Nanobody variants against stage V sporulation protein S

The target, stage V sporulation protein S: MEVLKVSSKSNPNSVAGALAGVLREKGSAEIQAIGAGALNQAVKAVAIARGFVAPSGMDLICIPAFTDVEIDGEERTAIKLIVEPR

The starting nanobody: QLQLVESGGGLVQAGGSLRLSCTASGSVIIMGWFRQGPGKEREFVAYIVVDNGWTYYADSVKGRFTISRDNAKNTLYLQMNSLKSEDTAVYYCAAFVIRGGRPSYVWGKGTRVTVSS

The predicted pose of the binder on its target:
């Protein structure tokens, strides 16, 4: 599964394009976000991607979960968004 | 801003090449090409993300088609090489935009490509 890491400064439009590409190639994708700002951009990217892939017949779902990530040698709790067509 | 204009379609023999272009007015997020062959449903061909130039291709055209964009002219290109009869289709330029906070597509009218054997 391909992992897309998103920050509060990420461009949701670009993330949506990358997300659509991963979905077409791998069938599912994971987005990781730490903190409210990053999560906002990640959710926006999913919403944008849903519109982008709709003409291809994809209908995306998004499943949030907690996950641990390592930042600068320290473990931190993140939200992961599992994205896949239904 | 409201319209996409395709050009470059035509009749070409198998193994030949064509270059399609599409000029957009206004800001776009992602631009791409779709095609619809005779008796077939419209299918994805390729797209490019405007911000970072990232590209993606359908498996059926990888290695033969190249998508590119001239940002200064707001013009999208599709270089089609090693054309096959199954590439015969009406090719549509598409732009994905945000309008009033909502993502939406703008479609061109299409340009016909016919590949003869």
């Amino acid at each position: 599964m391909e992992v897309l890491k998103v920050s509060s400064k990420s461009n949701p439009n670009s993330v949506a394009g990358a997300l659509a590409g991963v979905l077409r190639e791998k069938g599912s994708a994971e987005i990781q976000a730490i903190g409210a700002g990053a999560l906002n951009q990640a959710v926006k990217a999913v919403a944008i991607a849903r519109g982008f892939v709709a003409p291809s017949g994809m209908d995306l779902i998004c499943i949030p979960a907690f996950t641990d990530v390592e930042i600068d040698g320290e473990e931190r709790t993140a939200i992961k968004l599992i994205v896949e067509p239904r | 801003q409201l319209q996409l204009v395709e050009s470059g379609g035509g009749l070409v023999q198998a193994g030949g090449s064509l270059r399609l272009s599409c000029t957009a007015s206004g800001s776009v997020i992602i631009m791409g090409w779709f095609r619809q062959g005779p008796g077939k449903e419209r299918e994805f061909v390729a797209y490019i993300v405007v911000d970072n130039g990232w590209t993606y291709y359908a498996d059926s055209v990888k290695g033969r088609f190249t998508i590119s964009r001239d940002n200064a002219k707001n013009t999208l290109y599709l270089q089609m090489n090693s054309l096959k009869s199954e590439d015969t289709a009406v090719y549509y330029c598409a732009a994905f935009v945000i309008r009033g906070g909502r993502p939406s597509y703008v479609w061109g009218k299409g340009t016909r490509v016919t590949v003869s054997s």

The site was largely helical. On one stretch of the target, Gly17 and Gly21 left backbone accessible to the binder's Tyr47, with polar Asn11, Asn13 and Ser14 nearby. On another, the target's Ile48, Gly51, Phe52 and Pro55 formed a mostly nonpolar patch, met by the binder's Ile30, Phe96, Tyr105 and Trp107.

All structures and binding changes here were predicted by computation, not observed. Residues are numbered sequentially along each chain, without an antibody scheme. Each mutant of the binder was built from and compared with the reference, the best design up to that point.

The short version for tryptophan in place of Ile30 with valine in place of Tyr47 was much worse predicted binding. Ile30 and Tyr47 had both rested against the target's Phe52, and the tyrosine had hydrogen-bonded to the target backbone at Gly17 and Gly21. Valine has neither that reach nor a hydroxyl, but the mutant could not be placed reliably, so the cause remained uncertain.

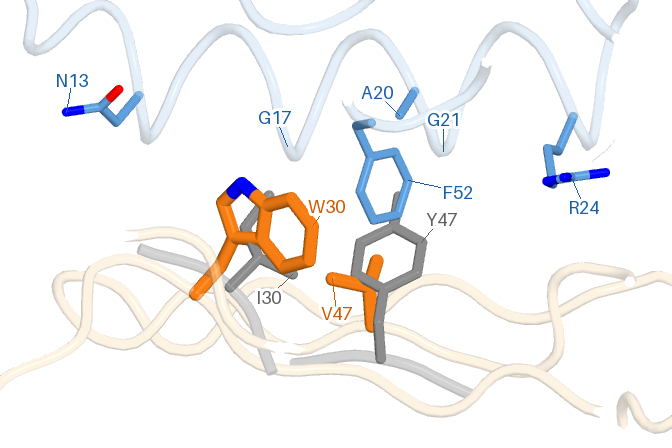
Valine in place of Tyr47 and tryptophan in place of Ile30, with old side chains gray, new ones orange, and target residues, including Gly17, Gly21 and Phe52, blue. Here and below, any dashes link polar atoms that lie close in one sampled model; the text follows the consensus of the predictions, so the two can differ.

Here lysine in place of Trp54, with tyrosine in place of Phe96, raised predicted binding greatly. Lys54 gave up the tryptophan's contact with the target's Ala18 and found no steady partner. Tyr96 kept the ring's packing against the target's Ile48, Gly51 and Phe52 and added hydrogen bonds to the backbone of Ile48 and Phe52. A hydroxyl anchoring an already seated ring was a plausible explanation, although the edits were not separated. Both entered the reference.

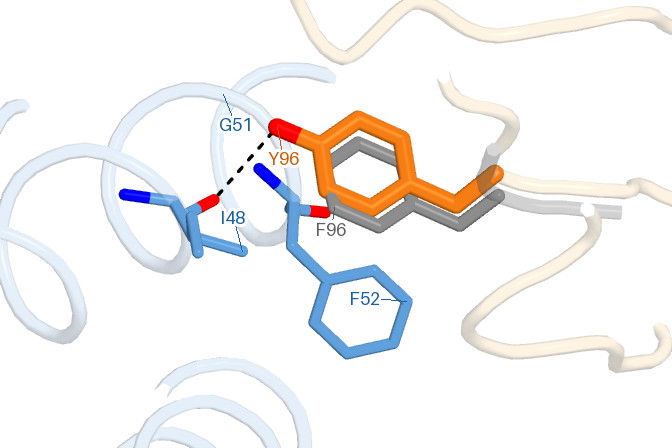
Tyrosine in place of Phe96, beside the target's Ile48, Gly51 and Phe52.

Glycine in place of Val97 with threonine in place of Tyr105 seemed to hurt modelled binding badly. Tyr105 had lain against the target's Phe52 and Pro55 and bonded to the Phe52 backbone. Threonine kept Pro55 and bonded to the target's Gly51 backbone instead, while the binder's Tyr96 lost its bond to Ile48. Position 97 had no steady target contact, though glycine may have loosened the loop.

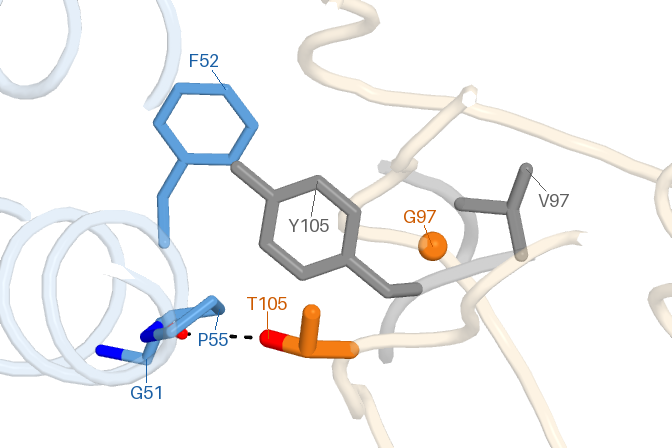
Threonine in place of Tyr105 and glycine in place of Val97, with the target's Gly51, Phe52 and Pro55.

With phenylalanine in place of Tyr56 and aspartate in place of Tyr96, the binder was predicted to underperform the reference by far. Tyr56 had covered the target's Gly17, Ala18 and Gly21. No dependable complex emerged. Putting a charge against the nonpolar patch at position 96 looked the harsher change, but the missing hydroxyl at 56 could also have mattered.

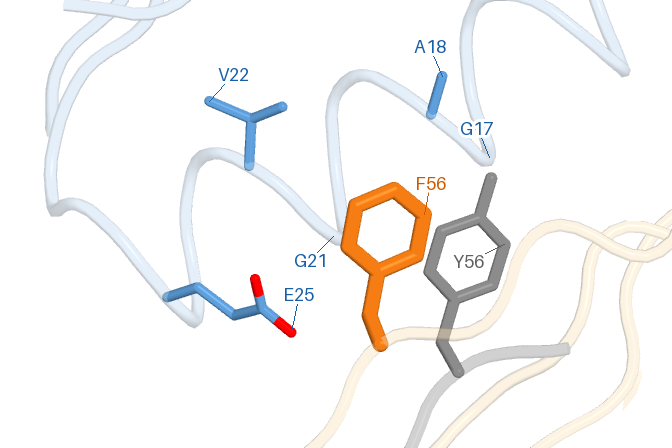
Phenylalanine in place of Tyr56, near the target's Gly17, Ala18 and Gly21.

Following the introduction of threonine in place of Asp51 and valine in place of Tyr96, computed binding was severely impaired. The binder's Asp51 had hydrogen-bonded to the target's Asn11 and Ser14, so this pair altered both the polar edge and the aromatic contact with the patch. The mutant's position on the target was unresolved.

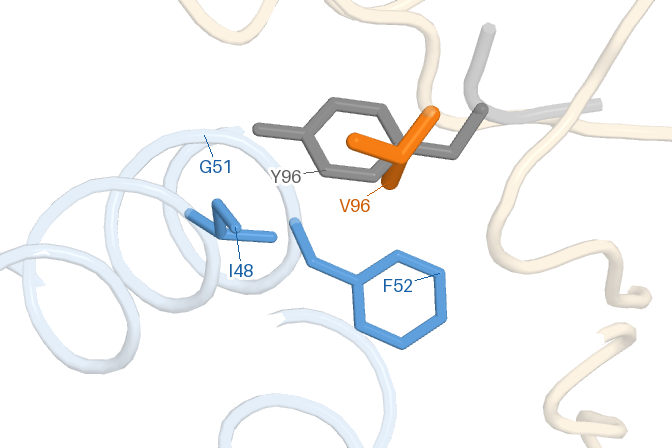
Valine in place of Tyr96, with the target's Ile48, Gly51 and Phe52.

Put simply, asparagine in place of both Ile30 and Tyr47 was predicted to make the binder stick far less tightly. Small polar amides were probably poor substitutes for the side chains that had met the target's Phe52, although there was no trustworthy structure to confirm this.

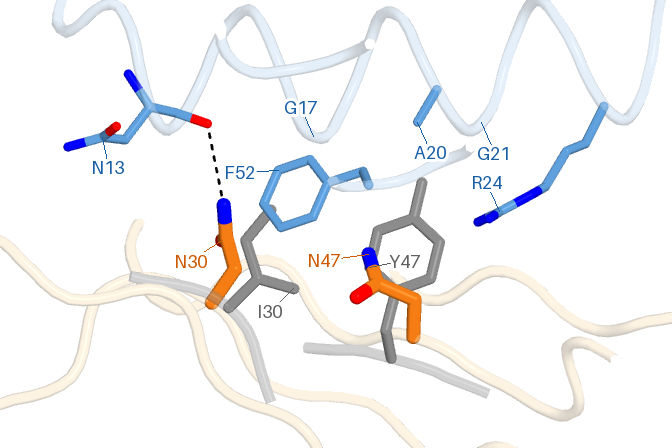
Asparagine in place of Tyr47 and Ile30, near the target's Gly17, Gly21 and Phe52.

For leucine in place of Tyr47 with serine in place of Tyr56, the short version was much weaker expected binding. Both tyrosines had contacted the target helix at Gly17 and Gly21, where the absence of side chains lets a flat ring approach closely. Leucine and serine presumably covered that surface poorly, and no reliable arrangement was found.

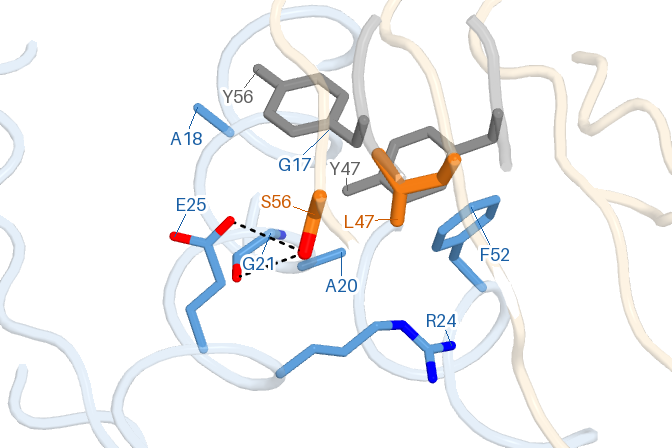
Leucine in place of Tyr47 and serine in place of Tyr56, with the target's Gly17, Ala18 and Gly21.

Here threonine in place of Tyr105, alone, lowered predicted binding sharply. The packing and backbone hydrogen bond at the target's Phe52 disappeared, leaving threonine just grazing Pro55, and the binder's Phe34 also lost touch with that proline. This reference apparently depended on the tyrosine's reach.

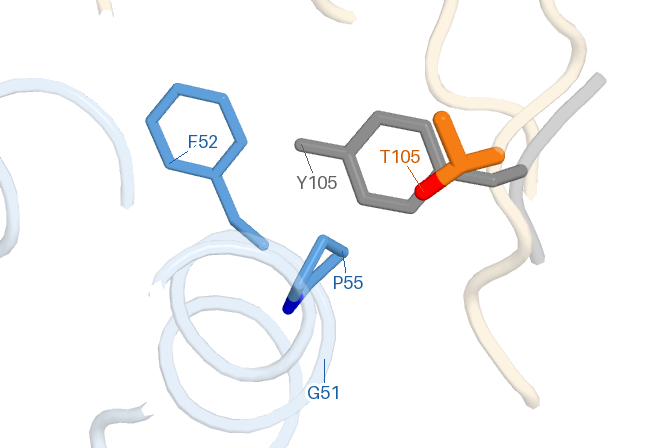
Threonine in place of Tyr105, beside the target's Gly51, Phe52 and Pro55.

Tyrosine in place of Ser104 with threonine in place of Tyr105 seemed to hurt computed binding heavily. The new ring found no lasting target contact, and Thr105 only brushed the target's Gly51 and Pro55. A neighboring aromatic evidently did not substitute for Tyr105, even with added packing by the binder's Val49 and Ile98.

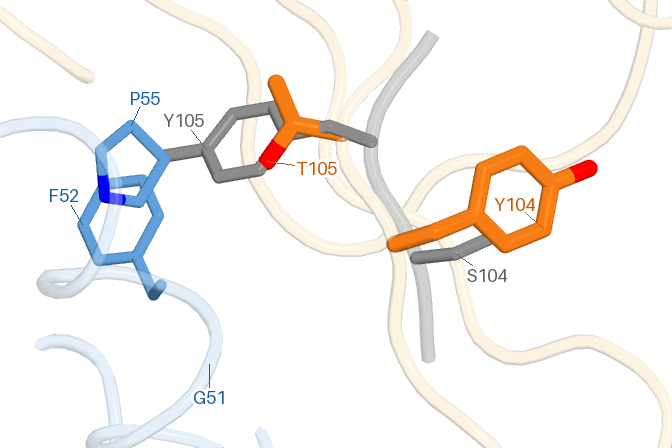
Threonine in place of Tyr105 and tyrosine in place of Ser104, with the target's Gly51, Phe52 and Pro55.

With serine in place of Ile29 and isoleucine in place of Pro103, the binder fell far below the reference in predicted binding. Ile29 had leaned on the target's Asn13, while Pro103 had no steady partner. Lost packing or an altered loop shape could have been responsible, but the complex was too uncertain to tell.

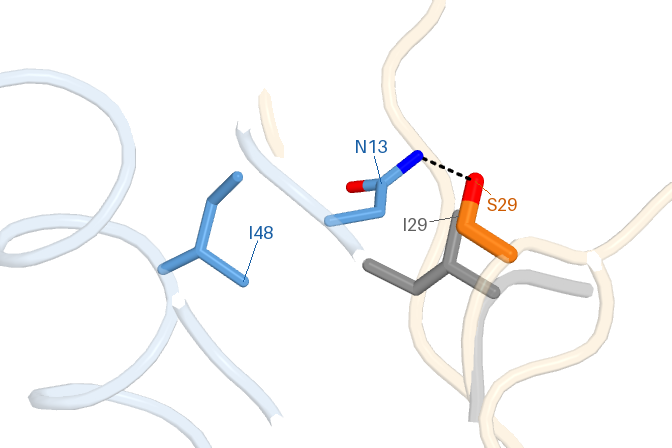
Serine in place of Ile29, near the target's Asn13 and Ile48.

Following a change to valine in place of both Tyr96 and Tyr105, modelled binding was greatly impaired. Each tyrosine had packed against the target's Phe52 and bonded to its backbone. The mutant had no convincing placement, suggesting that short hydrophobic side chains at both positions were not enough.

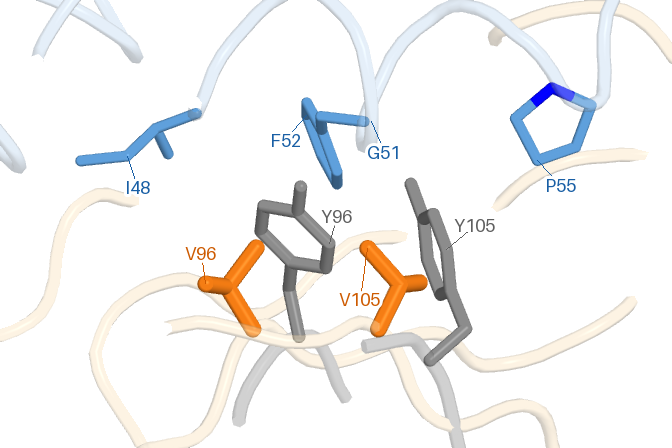
Valine in place of Tyr96 and Tyr105, with the target's Ile48, Gly51, Phe52 and Pro55.

Put simply, leucine in place of Tyr47 with arginine in place of Tyr96 made the predicted grip much looser. Both hydroxyls that these positions had offered the target backbone were gone, and arginine brought a flexible, charged chain to a position facing nonpolar surface. Either edit might have sufficed, and the new contacts could not be established.

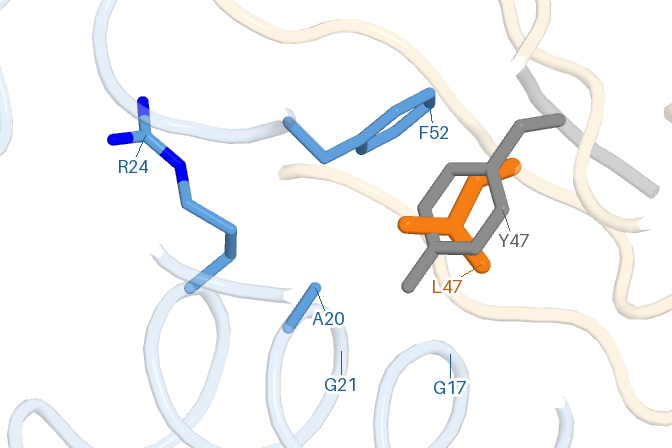
Leucine in place of Tyr47, beside the target's Gly17, Gly21 and Phe52.

The short version for aspartate in place of Asn52 with arginine in place of Val97 was better predicted binding. The binder's Asn52 had scarcely reached the target's Ser14, whereas aspartate hydrogen-bonded to it, as suits a carboxylate near a hydroxyl. Arg97 made no steady target contact. The binder's Asp51 gained a bond to the target's Asn13, and Pro103 settled against the target's Gly51, while some packing elsewhere was lost. Neither edit could be credited alone, and both were carried forward.

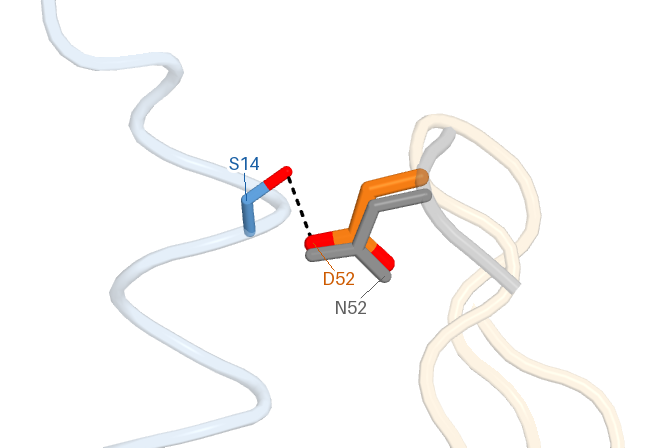
Aspartate in place of Asn52, with the target's Ser14.

Here tyrosine in place of Asp51, with asparagine in place of Tyr96, lowered expected binding drastically. Asp51 had been bonding to the target's Asn11 and Asn13, where a bulky ring may not have fitted, and asparagine was probably too short to reproduce Tyr96's contacts. No credible bound structure was obtained.

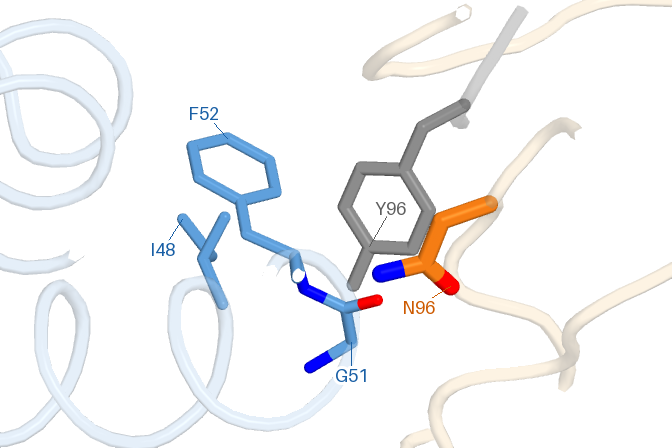
Asparagine in place of Tyr96, near the target's Ile48, Gly51 and Phe52.

Threonine in place of Tyr105, now on the reference carrying Asp52 and Arg97, seemed to help predicted binding. Threonine again surrendered the target's Phe52 and only skimmed Pro55, but this time a salt bridge appeared between the binder's Lys62 and the target's Glu25. The local contacts did not explain the reversal, though the intervening edits may have let the binder sit differently. Thr105 joined the reference.

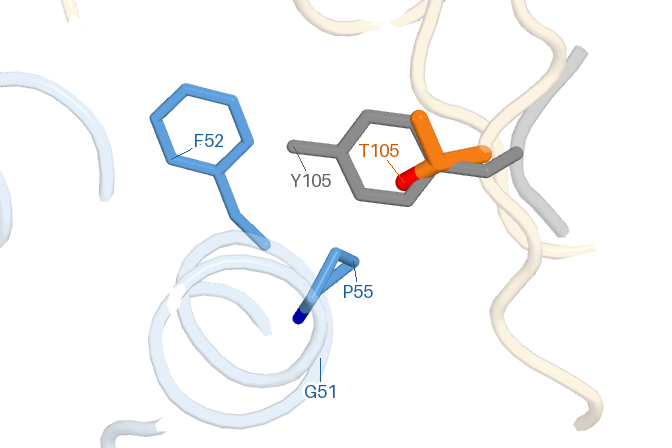
Threonine in place of Tyr105, with the target's Gly51, Phe52 and Pro55.

With tryptophan in place of Ile30, the binder was computed to underperform the reference by a wide margin. Tryptophan still met the target's Phe52, as the binder's Ile29 and Val49 now did too. However, Tyr47 stopped packing against the target's Gly17, and the salt bridge to Glu25 broke. The larger ring may have shifted the binder at the expense of more useful contacts.

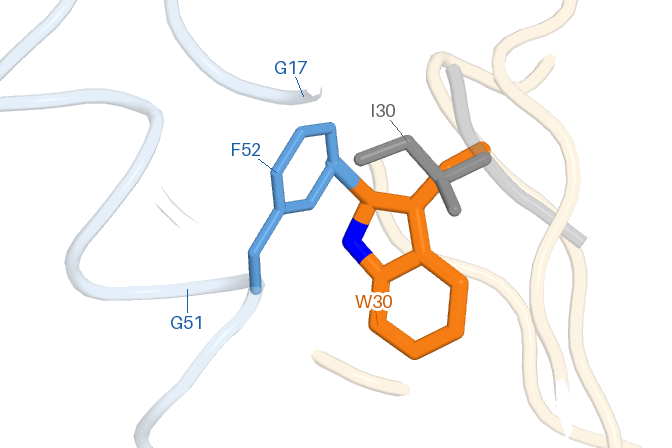
Tryptophan in place of Ile30, beside the target's Gly17, Gly51 and Phe52.

Following a return to phenylalanine in place of Tyr96 and tyrosine in place of Thr105, the complex showed impaired predicted binding. Position 96 lost its backbone hydrogen bonds and its packing against the target's Ile48, while Tyr105 regained its hold on the target's Phe52. This was consistent with a useful hydroxyl at 96, but Tyr105 had already fared worse than threonine in this setting and could have contributed.

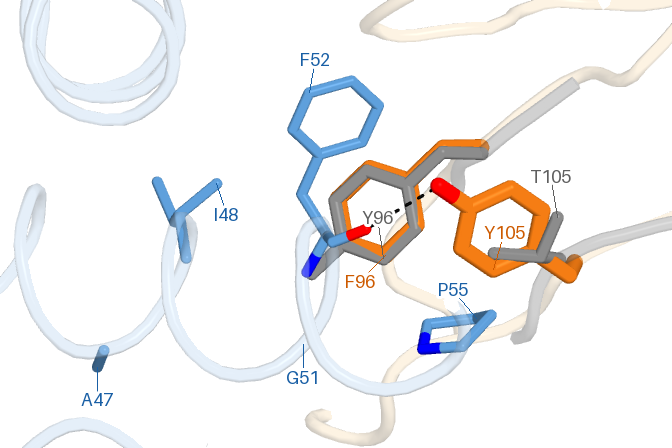
Phenylalanine in place of Tyr96 and tyrosine in place of Thr105, with the target's Ile48, Gly51, Phe52 and Pro55.

The best design carried Asp52, Lys54, Tyr96, Arg97 and Thr105. Its interface was modelled with confidence, and its predicted binding was far better than that of the start.

Its sequence: QLQLVESGGGLVQAGGSLRLSCTASGSVIIMGWFRQGPGKEREFVAYIVVDDGKTYYADSVKGRFTISRDNAKNTLYLQMNSLKSEDTAVYYCAAYRIRGGRPSTVWGKGTRVTVSS

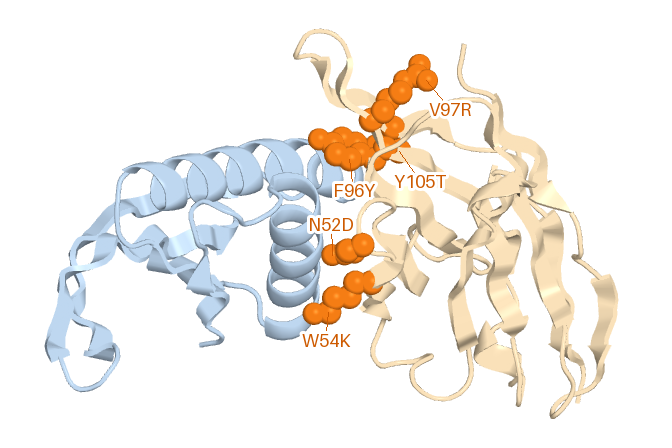
The whole final complex, with the target pale blue, the binder pale orange and side chains that differ from the start as orange spheres.

The predictions favored tyrosines that both packed against this target and hydrogen-bonded to its backbone: binder position 47 at the target's Gly17 and Gly21, and position 96 at its Ile48 and Phe52. Around these, the best binder kept isoleucines at 29 and 30 and tyrosine at 56 for packing, aspartates at 51 and 52 for the target's Asn11, Asn13 and Ser14, and Lys62 opposite the target's Glu25. Most of these preferences rested on paired edits, and that for Lys62 on a modelled contact alone.

The predictions disfavored tryptophan at binder position 30, and every mutant that put a nonaromatic residue at 47 or 96. Position 105 depended on its surroundings, with tyrosine preferred before Asp52 and Arg97 arrived and threonine afterward, so a choice there should not be transferred to another design without checking it again.